User: The target is a MADF domain-containing protein from Obtectomera, possibly just one domain of it: MSISWSNEETFKFIDLYQSEPAIWDPNNALHKDKNKVNDAWNRIADSLQIPVSELKKKETLMSAFRMHLKKTRFDPIWYGRRRNL

The starting design is a 93-residue minibinder: SLFDLILQYILEIIEDAEEILDPEVMKNFAELFFKADDDYEKLEEALKELIEYLKEQVEEFKKAGDKEKAKEAKKVLKLIEKILKIVEKEIAQ

Backbone model:
Amino acid sequence: MSISWSNEETFKFIDLYQSEPAIWDPNNALHKDKNKVNDAWNRIADSLQIPVSELKKKETLMSAFRMHLKKTRFDPIWYGRRRNL
Amino acid sequence: SLFDLILQYILEIIEDAEEILDPEVMKNFAELFFKADDDYEKLEEALKELIEYLKEQVEEFKKAGDKEKAKEAKKVLKLIEKILKIVEKEIAQ
Repeated sequence: MSISWSNEETFKFIDLYQSEPAIWDPNNALHKDKNKVNDAWNRIADSLQIPVSELKKKETLMSAFRMHLKKTRFDPIWYGRRRNL
Repeated sequence: SLFDLILQYILEIIEDAEEILDPEVMKNFAELFFKADDDYEKLEEALKELIEYLKEQVEEFKKAGDKEKAKEAKKVLKLIEKILKIVEKEIAQ
């Protein structure tokens, strides 16, 4: 965990992110439209007063751990062990 | 993905809650959430179970006179309830 946001900031980000399926839903009609995806990121950034670059870093950090486990067919208790490594 | 963001945040909350709640119980919930595996309905069920456990813990801390732990457990409860609403909104979509 290299970036520490408050619980309020994290919740607001998740809530706004949910409202912008163009960013994360491959079935969304706008998902492959780079301009529309950028517009969605800018809306989130404007609402939170946090730059898009920082939002994208947060998304990456929150996703990286689980993405790795899914690729390796996971160890379901790995999250409890992360402090060891 | 939206699921990944929600899951990671739940796991962070649970890890922090181990400071005030039974760490083995919290680890069991963490495993339950991780095993949901992109299934929002399973995630919803796990969140509801955790909410019931947290409500019991808040009352137990109040009965024991531990006002600080009751306050902290209630903060965790409120966070999990907010996450449940996000999950239920996604299921309704």

Where do they meet?

Model: The site is mostly helical. The binder's first helix lies against target Phe13, Ile14, Tyr17, Met62 and Arg66. Its second reaches target Leu69 and Phe74, and its fourth meets target Asn7, Phe11, Asp15 and Gln18. All structures and binding changes here are computed, not measured.

User: Each trial edits the incumbent, the best binder so far. The first makes Leu11→Phe and Glu12→Gln in helix 1. Leu11 grazes target Tyr79, and Glu12 has no steady partner. What happens?

Model: The pair is expected to enhance affinity and becomes the incumbent. The new ring packs against target Phe65, Leu69 and Phe74, while Gln12 brushes target Asn7, which loses its hydrogen bond to binder Tyr9. Reaching that hydrophobic patch probably helps, though the edits come together.

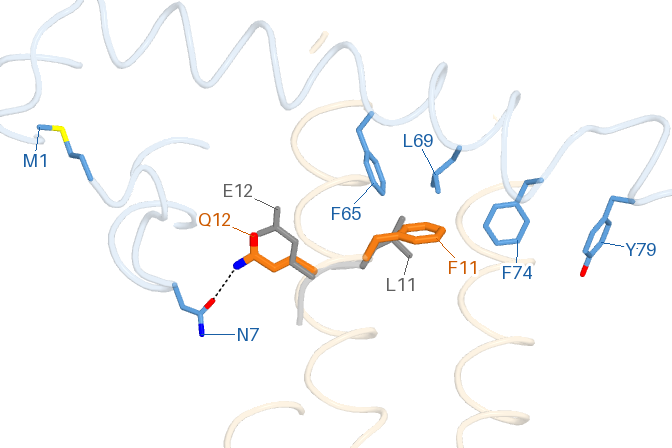
Leu11→Phe and Glu12→Gln near target Asn7, Phe65, Leu69 and Phe74, with old side chains gray, new ones orange and target residues blue. Here and below, any dashes link polar atoms that lie close in one sampled model; the text counts only contacts that most of the models share.

User: What about Leu2→Gln with Ala30→Leu? Leu2 rests on target Tyr17, Gln18 and Trp24, while Ala30, in helix 2, skims target Phe74.

Model: They are expected to reduce affinity sharply, so the incumbent stays. No reliable binding pose emerges. A polar amide may suit the aromatic patch poorly, or the larger Leu30 may crowd its neighbors.

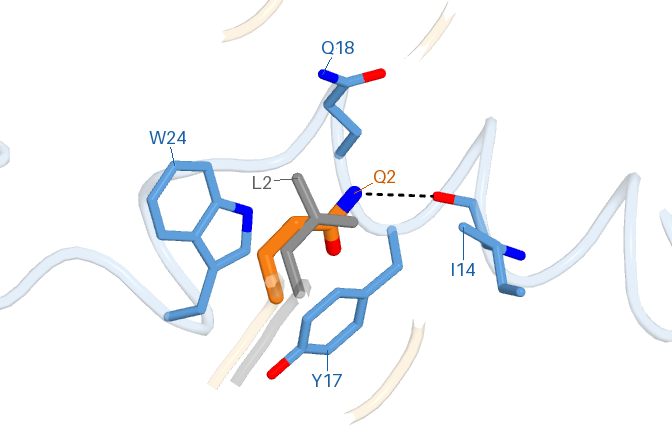
Leu2→Gln beside target Ile14, Tyr17, Gln18 and Trp24.

User: And Glu31→Phe with Lys89→His? Glu31, in helix 2, lies against target Phe74, and Lys89, in helix 4, against target Gln18.

Model: This pair is also expected to reduce affinity greatly and is dropped. Both edits replace flexible, charged side chains with rings, but the placement is too uncertain for contacts to explain the loss.

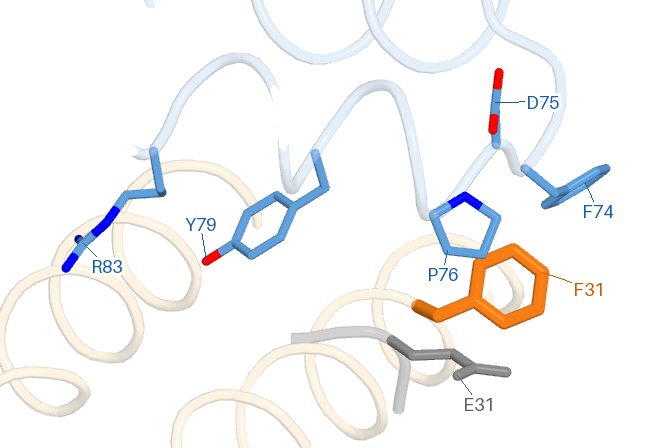
Glu31→Phe near target Phe74, Asp75 and Pro76.

User: Next come Asp4→Trp, Gln8→Val and Lys35→Ile. Asp4 touches target Ser63 and forms a salt bridge with target Arg66. Gln8 packs on target Met62 and Phe65, and Lys35 has no stable contact.

Model: The combination is expected to reduce affinity severely and is discarded. The model cannot dock it with confidence. Tryptophan cannot keep the salt bridge, which is one plausible cause among these edits.

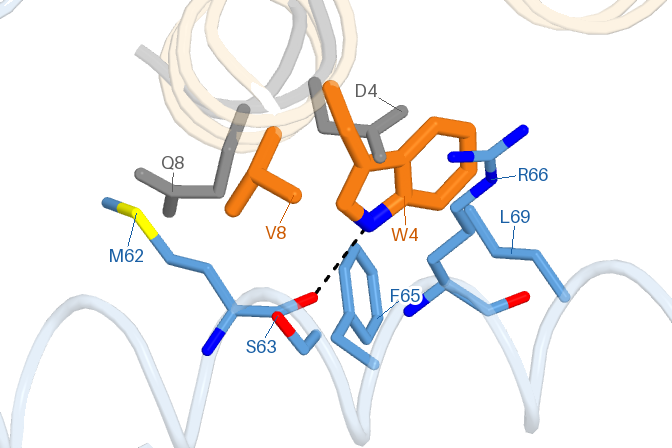
Asp4→Trp and Gln8→Val facing target Met62, Ser63, Phe65 and Arg66.

User: How does Leu79→Tyr fare alone? This helix 4 leucine touches target Asn7.

Model: It is expected to enhance affinity and is carried forward. The tyrosine covers target Glu8 as well as Asn7, and binder Asp16 gains a hydrogen bond to that asparagine, although binder Phe11 and Phe34 leave target Phe74. A larger ring with a polar tip seems to suit this polar edge.

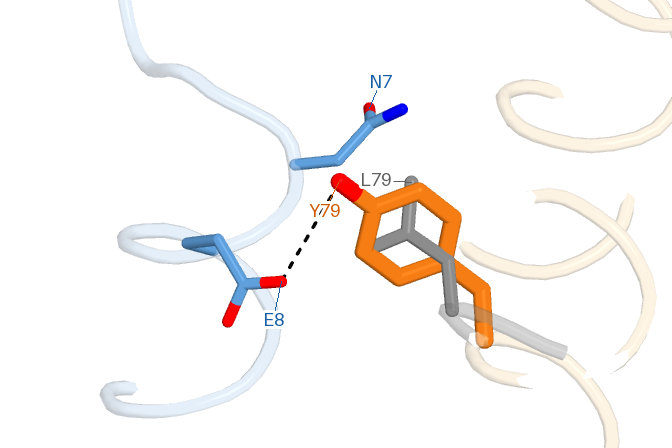
Leu79→Tyr beside target Asn7 and Glu8.

User: What of Leu5→Phe with Ile6→Val? Leu5 nestles among target Phe13, Tyr17 and Met62, and Ile6 only brushes target Ile14.

Model: These are expected to reduce affinity, so neither is kept. Phe5 adds target Ile14 and Glu59 to its partners, and Val6 still grazes Ile14. The extra contacts do not explain the loss. Perhaps the rigid ring fits awkwardly, or valine weakens the helix.

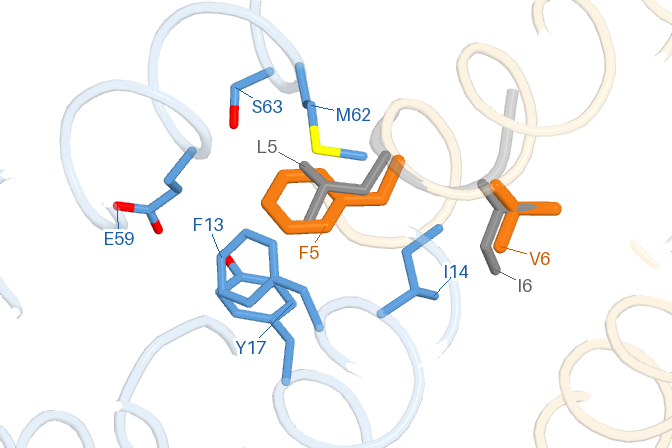
Leu5→Phe and Ile6→Val near target Phe13, Ile14, Tyr17 and Met62.

User: Suppose the edit is Phe11→Val. That binder ring now sits against target Phe65, Leu69 and Tyr79.

Model: Valine is expected to reduce affinity, and phenylalanine stays. Val11 reaches only target Phe65, and binder Gln12 and Asp16 lose hydrogen bonds to target Asn7. This isolated edit suggests that the position needs enough bulk to span the patch.

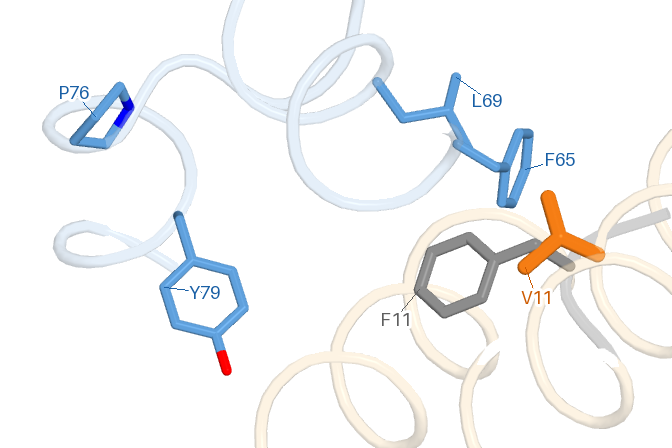
Phe11→Val opposite target Phe65, Leu69, Pro76 and Tyr79.

User: What about Leu5→Met with Glu18→Ser? Leu5 still contacts target Phe13, Tyr17 and Met62, while Glu18 has no regular partner.

Model: Together they are expected to enhance affinity, giving a new incumbent. Met5 keeps those contacts and adds target Ile14, while Ser18 stays clear of the target. Phe5 also reaches Ile14, so any advantage of methionine may lie in its flexibility. The serine could contribute indirectly.

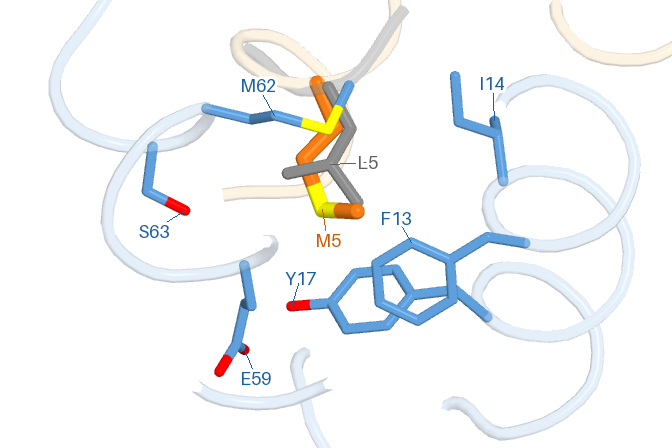
Leu5→Met among target Phe13, Ile14, Tyr17 and Met62.

User: In helix 4, take Ile86→Met and Glu90→Gln. Ile86 packs against target Phe11, Ile14, Asp15 and Gln18. Glu90 hydrogen-bonds to that glutamine and touches target Trp24.

Model: Affinity is expected to stay about the same, and the incumbent stands. Met86 keeps most of the packing and a backbone hydrogen bond to target Gln18, while Gln90 only skims Gln18 and Trp24. Another hydrophobic chain appears acceptable at 86.

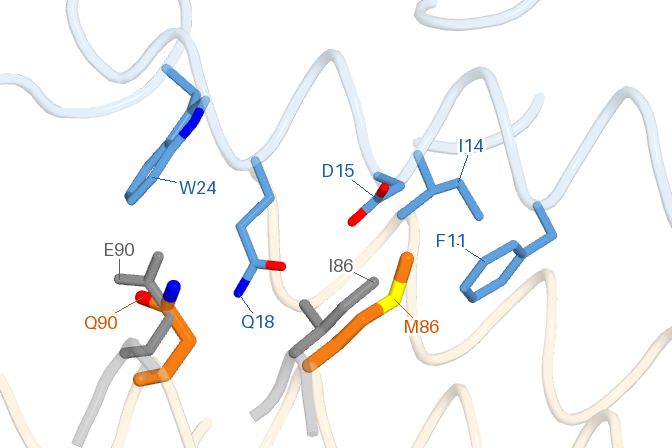
Ile86→Met and Glu90→Gln near target Phe11, Ile14, Gln18 and Trp24.

User: And Leu2→Met with Ile83→Lys? Leu2 lies on target Tyr17, Gln18 and Trp24, and Ile83, in helix 4, on target Phe11 and Ile14.

Model: The pair is expected to reduce affinity steeply and is set aside. No dependable complex is predicted. Placing a charge against hydrophobic residues could be costly, but both variants that replace Leu2 fare badly, so either edit may be responsible.

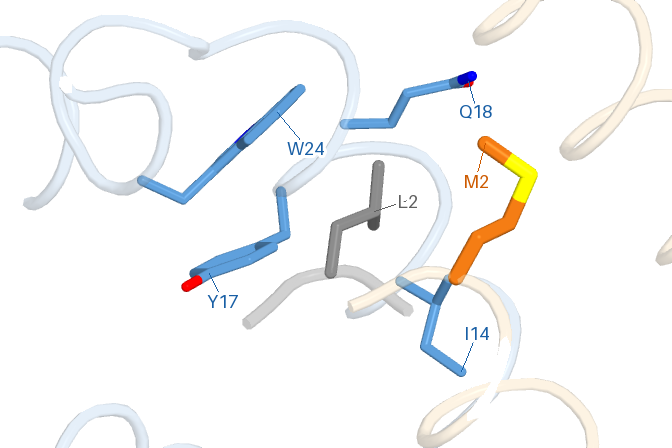
Leu2→Met, laid onto the earlier design's pose, beside target Tyr17, Gln18 and Trp24.

User: What does Phe34→Glu do? This helix 2 ring contacts target Arg66, Leu69, Lys70 and Phe74.

Model: It is expected to leave affinity essentially unchanged and is not adopted. Glu34 touches only target Leu69. The ring's packing may matter little, or an acid near positive residues may compensate, though no salt bridge appears.

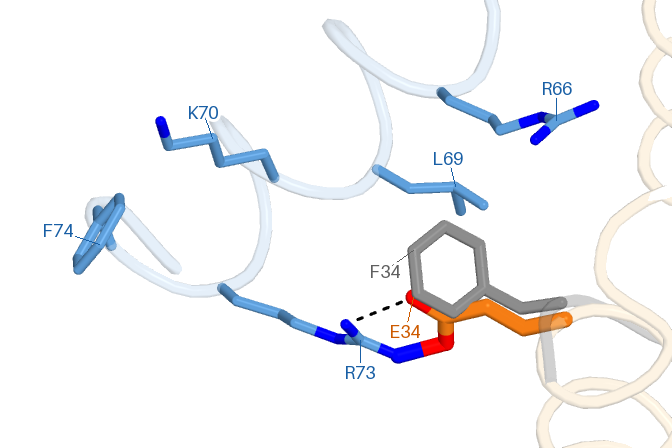
Phe34→Glu near target Arg66, Leu69, Lys70 and Phe74.

User: Now consider Gln8→Asp, Phe34→Trp and Glu90→Gln. Gln8 meets target Met62 and Phe65, Phe34 has the partners just described, and Glu90 contacts target Gln18 and Trp24.

Model: The trio is expected to enhance affinity and becomes the incumbent. Asp8 retains its packing and gains a salt bridge and a backbone hydrogen bond with target Arg82. Trp34 lies on target Arg66, Leu69 and Lys70, and Gln90 touches its partners only lightly. The new charge pair is an attractive explanation, but it is not isolated.

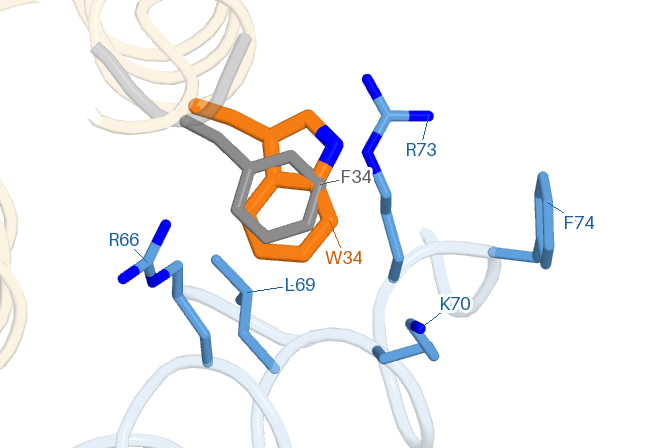
Phe34→Trp near target Arg66, Leu69, Lys70 and Phe74.

User: How about Tyr9→Phe with Lys89→Arg? Tyr9 packs on target Asn7, Thr10, Phe11 and Ile14 and hydrogen-bonds to Asn7's backbone. Lys89 pairs with target Asp15 and touches target Gln18.

Model: Both are kept, as the pair is expected to enhance affinity. Phe9 preserves the packing without the hydroxyl. Arg89 keeps the salt bridge and adds a hydrogen bond to target Gln18, while binder Tyr79 gains hydrogen bonds to target Glu8. The richer polar network may help, even though binder Ile83 loses its packing on the target.

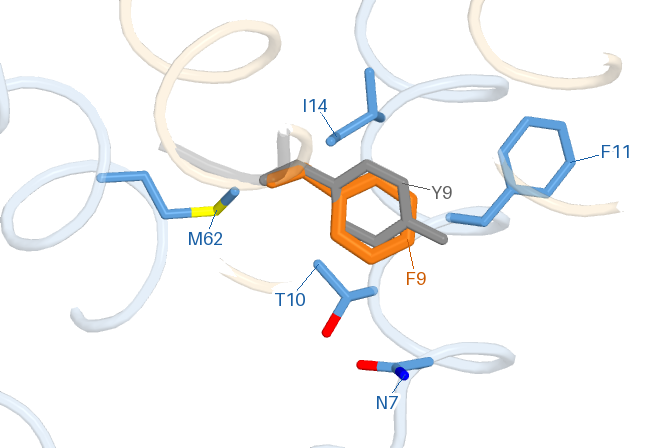
Tyr9→Phe beside target Asn7, Thr10, Phe11 and Ile14.

User: What follows from Asp4→Arg and Asp8→Asn? Asp4 touches target Ser63 and pairs with target Arg66. Asp8 sits on target Met62 and Phe65, and its salt bridge is now with target Arg83.

Model: They are expected to reduce affinity and are not retained. The binder shifts, with Arg4 close to the like charge of target Arg66 and Asn8 hydrogen-bonding to the backbone of target Met62 and Arg66. Repulsion and the lost salt bridges probably outweigh those bonds.

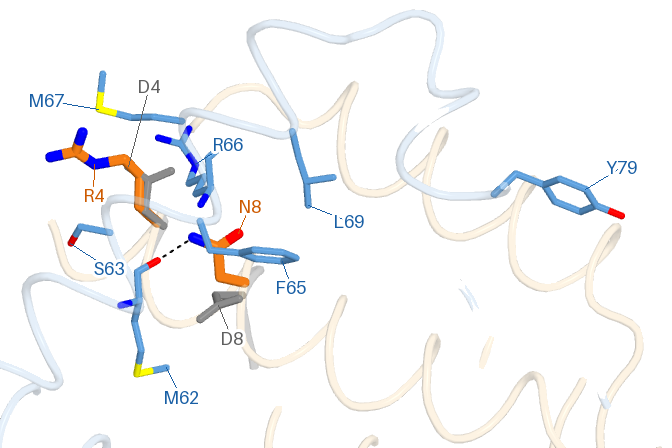
Asp4→Arg and Asp8→Asn facing target Met62, Ser63, Phe65 and Arg66.

User: And Phe9→Tyr, Ile13→His and Ile86→His? Phe9 covers target Asn7, Thr10, Phe11 and Ile14, Ile13 touches target Asn7, and Ile86 lies on target Phe11, Ile14, Asp15 and Gln18.

Model: This set is expected to reduce affinity substantially, so the incumbent holds. Tyr9 and His13 largely lose target Asn7. His86 gains a hydrogen bond to target Asp15 but gives up Ile14. Earlier incumbents tolerate Tyr9, so the polar histidines are likelier causes, though neither is tested alone.

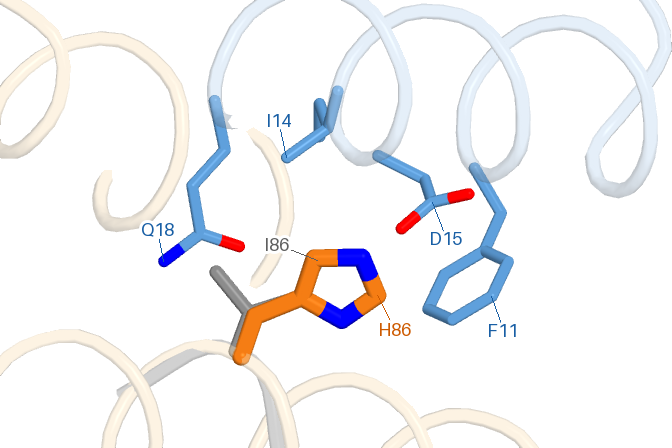
Ile86→His beside target Phe11, Ile14, Asp15 and Gln18.

User: What about Asp4→Glu, Leu7→Ile and Lys82→His? Asp4 contacts target Ser63 and bridges to target Arg66, Leu7 packs on target Phe65 and Arg66, and Lys82 rests on target Phe11.

Model: These edits are expected to reduce affinity and are left out. Each new residue keeps its packing partners, but Glu4 makes no salt bridge. Side-chain length may matter alongside charge, although the other edits could share the blame.

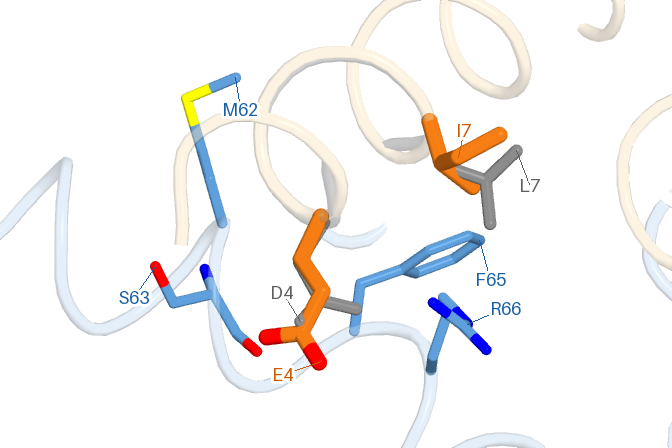
Asp4→Glu and Leu7→Ile near target Ser63, Phe65 and Arg66.

User: Which design comes out best overall?

Model: The incumbent from the Tyr9→Phe and Lys89→Arg trial. Its modelled interface is confident, and its edits together are expected to enhance affinity greatly over the start.

Its sequence is: SLFDMILDFIFQIIEDASEILDPEVMKNFAELFWKADDDYEKLEEALKELIEYLKEQVEEFKKAGDKEKAKEAKKVLKYIEKILKIVERQIAQ

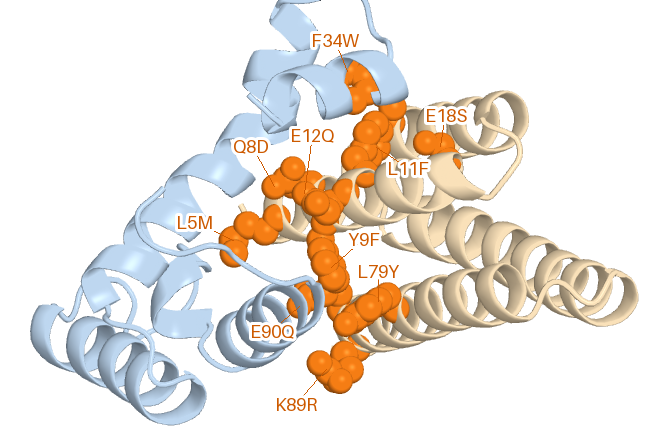
The final complex, with the target pale blue, the binder pale orange and side chains that differ from the start as orange spheres.

User: So what does this target want from a binder?

Model: The predictions favor a hydrophobic face on helix 1. Binder Leu2 rests on target Tyr17 and Trp24, flexible Met5 on target Phe13 and Met62, and Phe9 on target Phe11 and Ile14. Position 11 favors a large aromatic side chain against target Phe65 and its neighbors.

Short acids at binder positions 4 and 8 complement target Arg66 and Arg83. On helix 4, the predictions favor tyrosine at 79 beside target Asn7 and Glu8, a hydrophobic chain at 86, and arginine at 89 for target Asp15 and Gln18. Binder position 34 appears tolerant.

The clearest thing to avoid is a small side chain at binder position 11. Replacing Leu2 or Asp4, adding a ring at 5, or putting polar residues at 13, 83 or 86 also accompanies predicted losses, though only ever alongside other edits.